Scientist: The target is 8-oxo-dGTP diphosphatase from Parapedobacter pyrenivorans: MLIVTCAVIIQHGKILICQRSSTMDLPLKWEFPGGKVEPGEDDALTIVREITEELHLEIEVVRRLQPVEHDYPAFRIRLVPFVARVIGGQLRLEEHADARWVTVDELAGYDWAPADVPIVEEVKGAIRF

The starting antibody Fv, numbered sequentially along each chain, is: VH: QVQLVQSGAEVKKPGSSVKVSCKASGGSYSLLAISWVRQAPGQGLEWMGGINSLFGTINYAQKFQGRVTITADESTSTAYMELSSLRSEDTAVYYCARADDRRLGSYYFDVWGQGTMVTVSS VL: QSVLTQPPSVSGAPGQRVTISCTGGNSNIGAGNIIHWYQQLPGAAPKLLIYGNRRRPSGVPDRFSGSQSGTSASLAITGLQADDEADYYCQSRDGSLRVNFFGGGTQLTVL

Here is the predicted structure of the unmutated complex.
């Protein structure tokens, strides 16, 4: 099982969502940004590092959300989401095709990667800063 | 830290097959995304195909479809590439390379094997 | 078919700046925007030089830089050194077909 982290990044009451590039698998799908956890690496430190590297944002982890297990054809992932707030940096996309700050109500209008869909539902129903 | 070590050079006759191995070492089950890239003498790099254990997929460049078979043995951390119906134009150095697969597919090749020279001559 | 086009050769004197272009075309990965670069020294395996258009792996000096605009990417090398004499390749991917492809390569000569 592959462990992948992602961040529900909140600033000024809006949530950052990112679009996968056409060069990525699941091209042009929307996701919460993140990356895989390397062996021996802490989940929360991983997400902080990944967000700095991919988006140039400094984040503070607020809390962990419900992990999502998702089956791809020959591999299972465990996606671990963290709610985070921006504490520094300026958004700059290294690999994503687009990024948007959206309200909770706007989340449903996006074409989400399949593993992210349960996280979107949790955010809509349960997130308090 | 992750290393890819390939099998040794081979001399083959036209019409035969070659199977090159690529063993990953240095701490991870680094067969998550392994590609094969060849380079004919004096020529550029040519992607042949790859195996992605995350998606359970094997994909081939159209040029090699039907002649190349890529497999992996996770128990030995070894990937294989077999090229059949060899011709003199298949004389090349064959590399295996690991793709870095951040969140499901930022594909760049961060670790390369040393290369395996395959010579096809009659 | 996806194609990355590079000039076959470029040259420069020690200390100078050179650039190597990589163009994906309208129907190709140019819409995808993500280009990686590799250096291949004579007799050696390729080595990752730039990934994600402009990011440098640990150990690659900052005189190597990448940029991307539209359907084109560039590798820039400043402070050119004799040891930079190598072949340079760009690479991208079609995420829908899950296939990778390299540019034709650029031979850099240091005069």

Colleague: Nothing here is measured in a lab; every structure and every effect comes from a computer prediction.

Scientist: Would light G32R tighten or loosen the grip on the target?

Colleague: Tighten it, the prediction says. The glycine in CDR-L1 only grazes target S21, S22 and T23. Arginine reaches target L93 and A97, packing against both and hydrogen bonding to the L93 backbone. That reach probably helps, though contacts also shift in CDR-H2, where heavy L54 gains a backbone hydrogen bond with target A74. This design becomes the parent sequence.

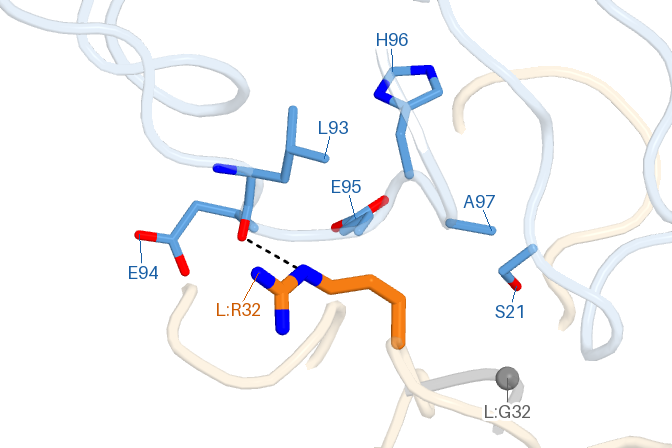
Light G32R near target S21, L93 and A97, with the old side chain gray, the new one orange and target residues blue. Only one of the repeated predictions is pictured each time, with dashes for its possible hydrogen bonds; the text counts only contacts that most of the models share.

Scientist: Say whether heavy S106D raises binding.

Colleague: It doesn't; predicted binding falls sharply. The CDR-H3 serine just brushes target M24, whereas aspartate puts a negative charge beside target E95. Repulsion is a likely cause, and CDR-H2 also loses contacts with target L26, P73 and A74. The parent sequence stays.

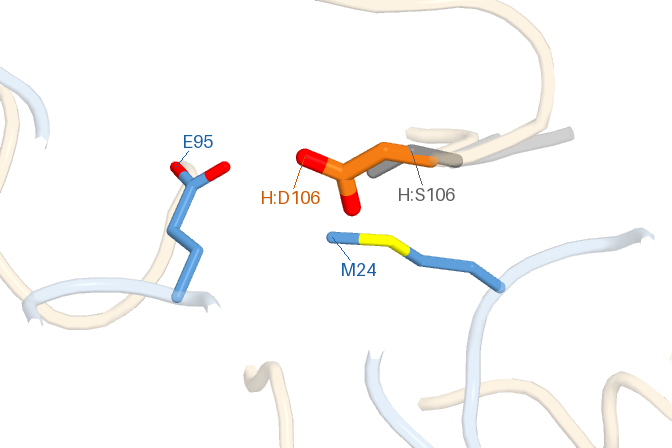
Heavy S106D with target M24 and E95.

Scientist: Is it true that heavy F55V + light I34S would leave binding unaffected?

Colleague: No, binding is predicted to drop steeply. In the parent sequence, heavy F55 rests on target P73, and light I34 on target S21, M24 and E95. Both replacements remove hydrophobic surface, but the design has no reliable pose, and I can't apportion the loss. Neither is kept.

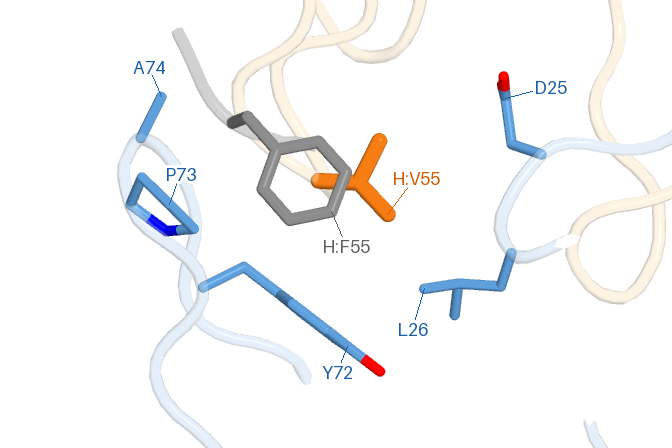
Heavy F55V with target Y72, P73 and A74.

Scientist: What would you expect from heavy R102Y + light G95W?

Colleague: Expect much weaker binding. Heavy R102 forms salt bridges with E50 and E53 on a target helix, and light G95 hydrogen bonds backbone to backbone with target S22. Tyrosine gives up the charge, and tryptophan may crowd that close approach. With no dependable placement for the pair, either could be responsible, and both are dropped.

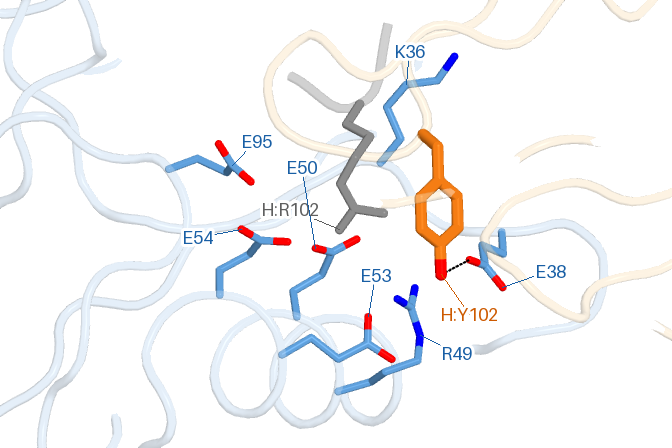
Heavy R102Y with target R49, E50 and E53.

Scientist: Would light G95K alone tighten or loosen the grip?

Colleague: Loosen it greatly, by the prediction, which finds no convincing pose. As with tryptophan, a long side chain replaces the CDR-L3 glycine that meets target S22. I infer that this spot needs glycine's small size or backbone freedom, so the glycine stays.

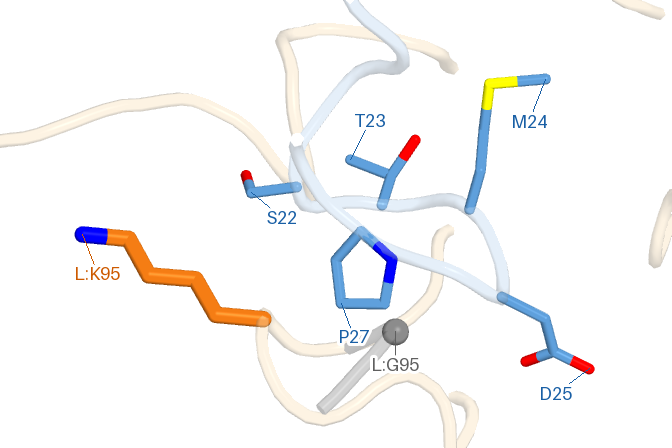
Light G95K, laid onto the parent sequence's pose, with target S22, T23 and D25.

Scientist: Say whether heavy L104N + light R54L raises binding.

Colleague: It doesn't; it lowers modelled binding a great deal. Heavy L104 lies against target F75 and I77 while its backbone bonds to target R20. Light R54 pairs with target E94, despite target R92 nearby. The design makes a greasy contact polar and removes a salt bridge, but its pose is too uncertain to show which matters. Neither carries forward.

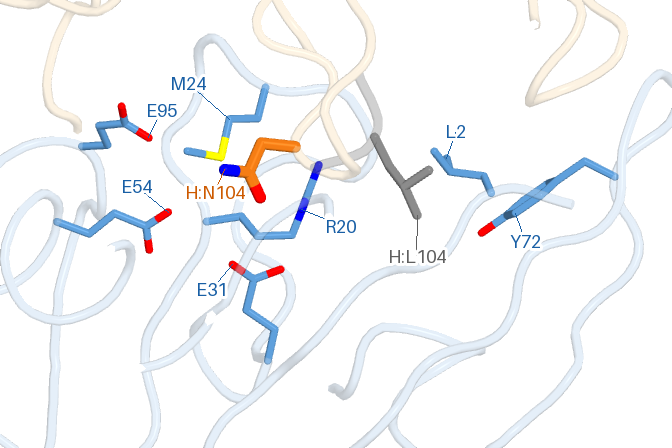
Heavy L104N with target L2, R20 and Y72.

Scientist: Is it true that heavy F55L would leave binding unaffected?

Colleague: No, predicted binding drops. Leucine trades the ring's contact with target P73 for packing on target D25 and F75. Next door, heavy L54 loses its hold on target L26 and A74. A flat ring against proline may seat CDR-H2 better than a branched side chain does. Phenylalanine stays.

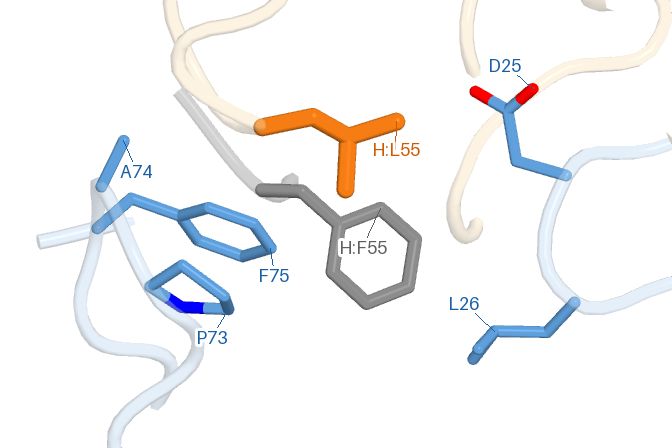
Heavy F55L with target D25, P73 and F75.

Scientist: What would you expect from heavy G56D + heavy R103H?

Colleague: Expect weaker binding, likely. Heavy G56 scarcely meets target A74, while aspartate packs on target P73, and the neighboring heavy L54 loses its bond to A74. Heavy R103 has a salt bridge with target E31 and a backbone bond to target R20; histidine instead hydrogen bonds to target G34, E50 and E54. Those bonds may not repay the lost charge, though either replacement could be the cause. Both are set aside.

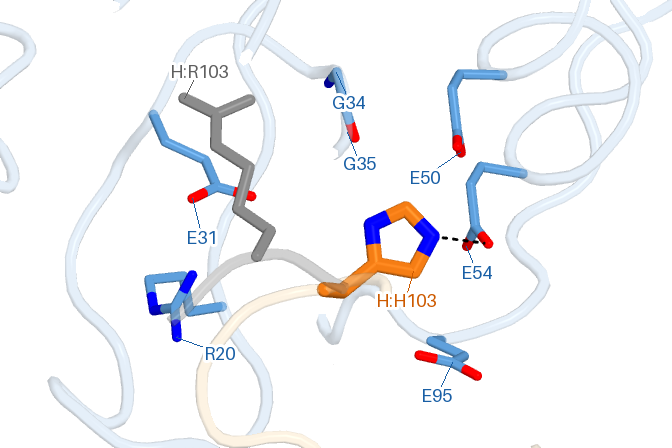
Heavy R103H with target R20, E31, G34, E50 and E54.

Scientist: Would heavy R102F + heavy G105A tighten or loosen the grip?

Colleague: Loosen it badly, in the prediction. Phenylalanine cannot reproduce the arginine's salt bridges to target E50 and E53. Alanine adds a methyl group where the backbone of heavy G105 bonds with that of target D25. No trustworthy pose emerges, so these remain suspicions, and the parent sequence stands.

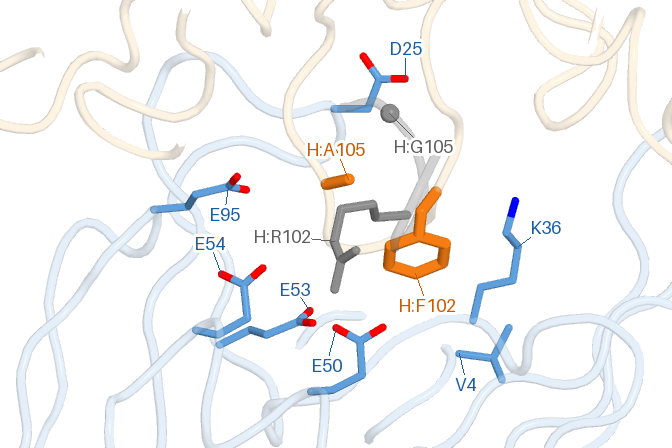
Heavy R102F + heavy G105A with target D25, E50 and E53.

Scientist: Say whether light N33Y + light I34H raises binding.

Colleague: It doesn't; computed binding is far lower. Light N33 makes glancing contact with target T23, and light I34 fits against target S21, M24 and E95. Rings may fit poorly along this target loop, but the model cannot place the design with confidence or separate the replacements. Neither is retained.

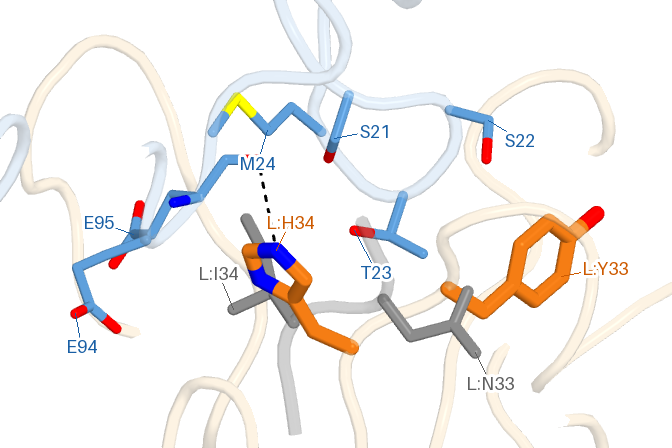
Light N33Y + light I34H with target S21, T23, M24 and E95.

Scientist: Is it true that heavy R103S would leave binding unaffected?

Colleague: No, binding would be expected to drop heavily. Serine hydrogen bonds to target E54 and E95, but the salt bridge with target E31 goes, and heavy L104 comes off target F75. Together with the histidine design, this suggests the acidic pocket prefers a long, positive side chain to hydrogen bonding alone. Arginine stays.

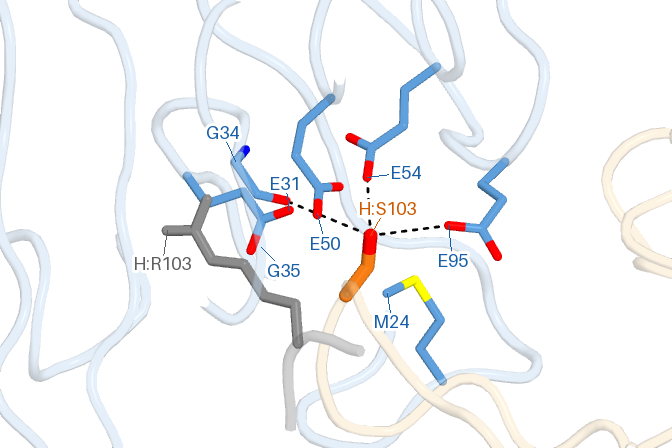
Heavy R103S with target E31, E54 and E95.

Scientist: What would you expect from heavy G56S?

Colleague: Expect weaker binding. Where glycine only skims target A74, serine packs on target P73. Meanwhile heavy F55 loses P73, and heavy L54 loses target L26 and A74. The aspartate design loses those same L54 contacts, so a side chain here seems to unseat its CDR-H2 neighbors. Glycine is retained.

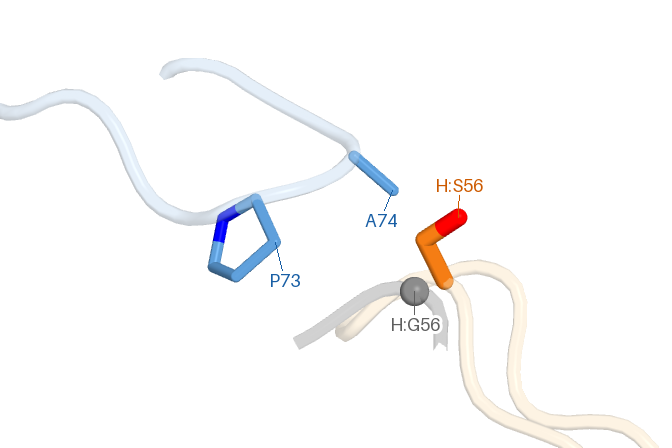
Heavy G56S with target P73 and A74.

Scientist: Would light R32N + light N53H tighten or loosen the grip?

Colleague: Loosen it markedly, the model predicts, with no settled pose. Asparagine is probably too short to reach target L93 and A97 as light R32 does, and histidine may disturb the hydrogen bond from light N53 to the target E94 backbone. The starting design has a pose with glycine at light 32, so lost reach may not explain everything. Both are discarded.

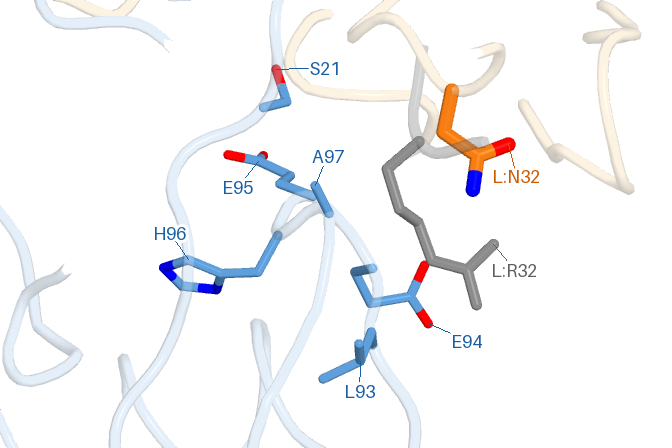
Light R32N, laid onto the parent sequence's pose, with target L93, E94 and A97.

Scientist: Say whether heavy L54I + heavy D101L raises binding.

Colleague: It does, as predicted. Isoleucine keeps leucine's packing on target L26 and Y72 and its backbone bond with target A74, but gives up target F75. Heavy Y29 now packs on F75 and bonds to the target M1 backbone. Heavy 101 hardly contacts target K36 as either residue.

Heavy R102 also loses its bridge to target E50, and light R32 its bond to target L93, so the contacts don't clearly explain the gain. Removing a negative charge near an acidic surface may help, but neither replacement is isolated. This design becomes the parent sequence.

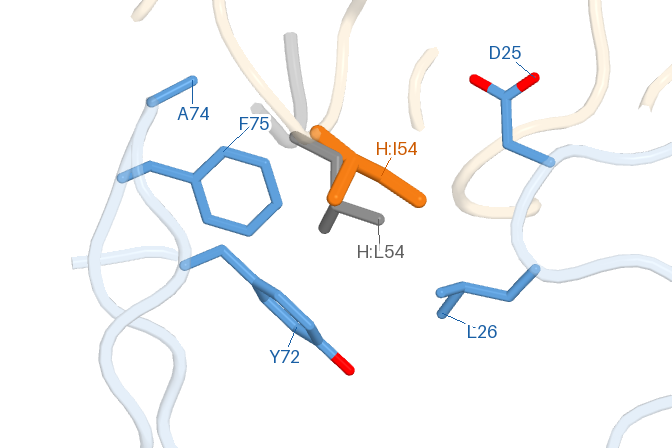
Heavy L54I with target L26, Y72, A74 and F75.

Scientist: Is it true that heavy F55G + light G52A would leave binding unaffected?

Colleague: No, modelled binding drops. Without its ring, heavy 55 only brushes target Y72, P73 and A74, and heavy I54 loses its bond with A74. Light 52 stays peripheral, grazing target E94 instead of E95. The missing ring fits the leucine result, although alanine may contribute. Neither is kept.

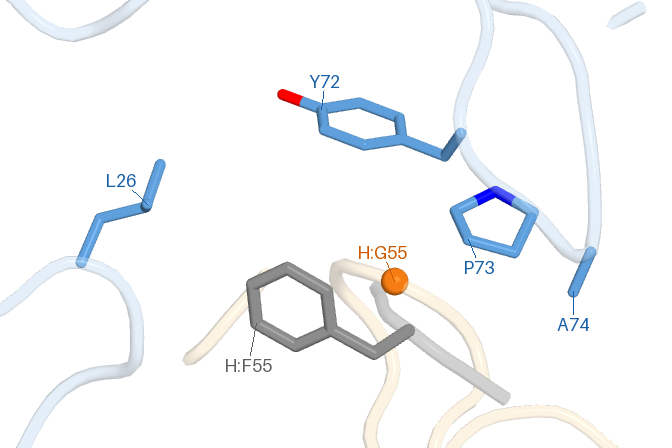
Heavy F55G with target Y72, P73 and A74.

Scientist: What would you expect from light A31G?

Colleague: Expect roughly unchanged binding. Neither residue makes lasting contact with the target at this CDR-L1 position, so the methyl group probably contributes little. The parent sequence keeps its alanine.

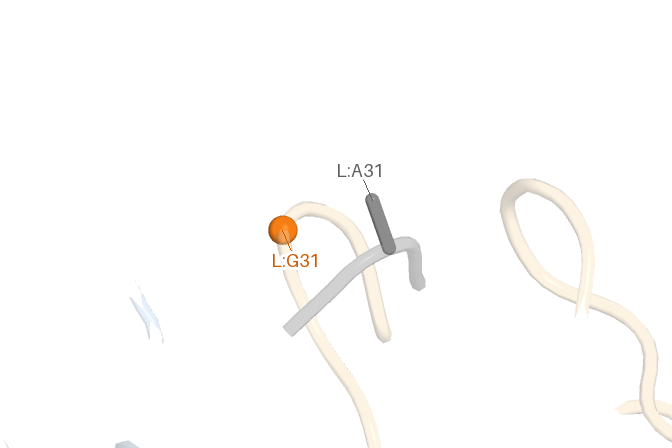
Light A31G, with the old binder laid onto the new pose and no target residue close enough to draw.

Scientist: Would heavy L104I tighten or loosen the grip?

Colleague: Neither, likely, going by the prediction. Isoleucine preserves the backbone bond to target R20 and the packing on target F75, while losing leucine's contact with target L2. A similarly sized hydrophobic side chain seems to serve about as well. Leucine remains.

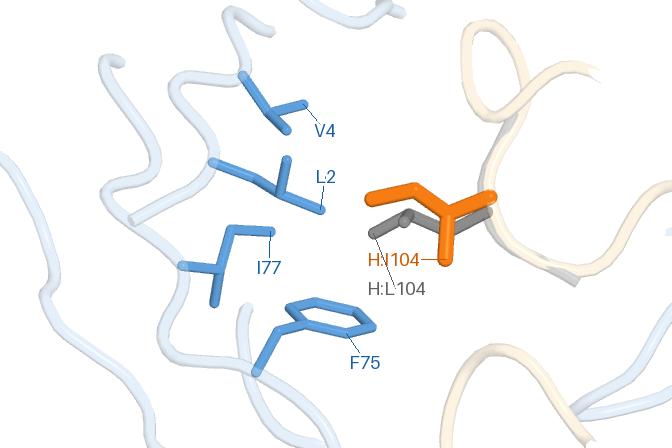
Heavy L104I with target L2, F75 and I77.

Scientist: Which design is best overall?

Colleague: The one with light G32R + heavy L54I + heavy D101L. It is predicted to bind far better than the start, though its modelled interface is only moderately certain.

Its sequence is: VH: QVQLVQSGAEVKKPGSSVKVSCKASGGSYSLLAISWVRQAPGQGLEWMGGINSIFGTINYAQKFQGRVTITADESTSTAYMELSSLRSEDTAVYYCARADLRRLGSYYFDVWGQGTMVTVSS VL: QSVLTQPPSVSGAPGQRVTISCTGGNSNIGARNIIHWYQQLPGAAPKLLIYGNRRRPSGVPDRFSGSQSGTSASLAITGLQADDEADYYCQSRDGSLRVNFFGGGTQLTVL

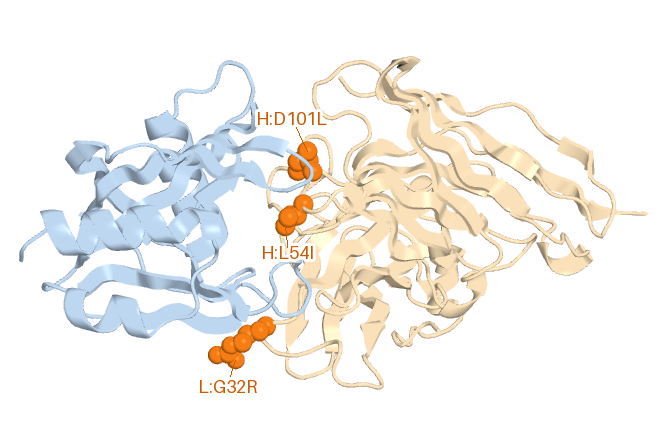
The whole final complex, with the target pale blue, the binder pale orange and the side chains that differ from the start as orange spheres.

Scientist: What does this target want from a binder?

Colleague: The predictions favor positive side chains facing its acidic residues. In the final design, heavy R103 pairs with target E54 and E95, heavy R102 with E38, light R55 with E50, E53 and E95, light R54 with E94, and light R93 with D25. Several partners shift between models, so the charge pattern is more believable than any one pairing. Arginine is also favored at light 32, although its contacts vary.

They also favor hydrophobic packing around target L26 and Y72 to F75, with isoleucine or leucine at heavy 54 and 104, phenylalanine at heavy 55, and heavy Y29 against F75. Light I34 covers target M24. Glycine is preferred at heavy 56 and light 95, and possibly at heavy 105, where the chains approach closely.

The predictions argue against negative charge near target E95, a short neutral residue at heavy 103, losing the ring at heavy 55, and new contacts that displace a neighbor's hold.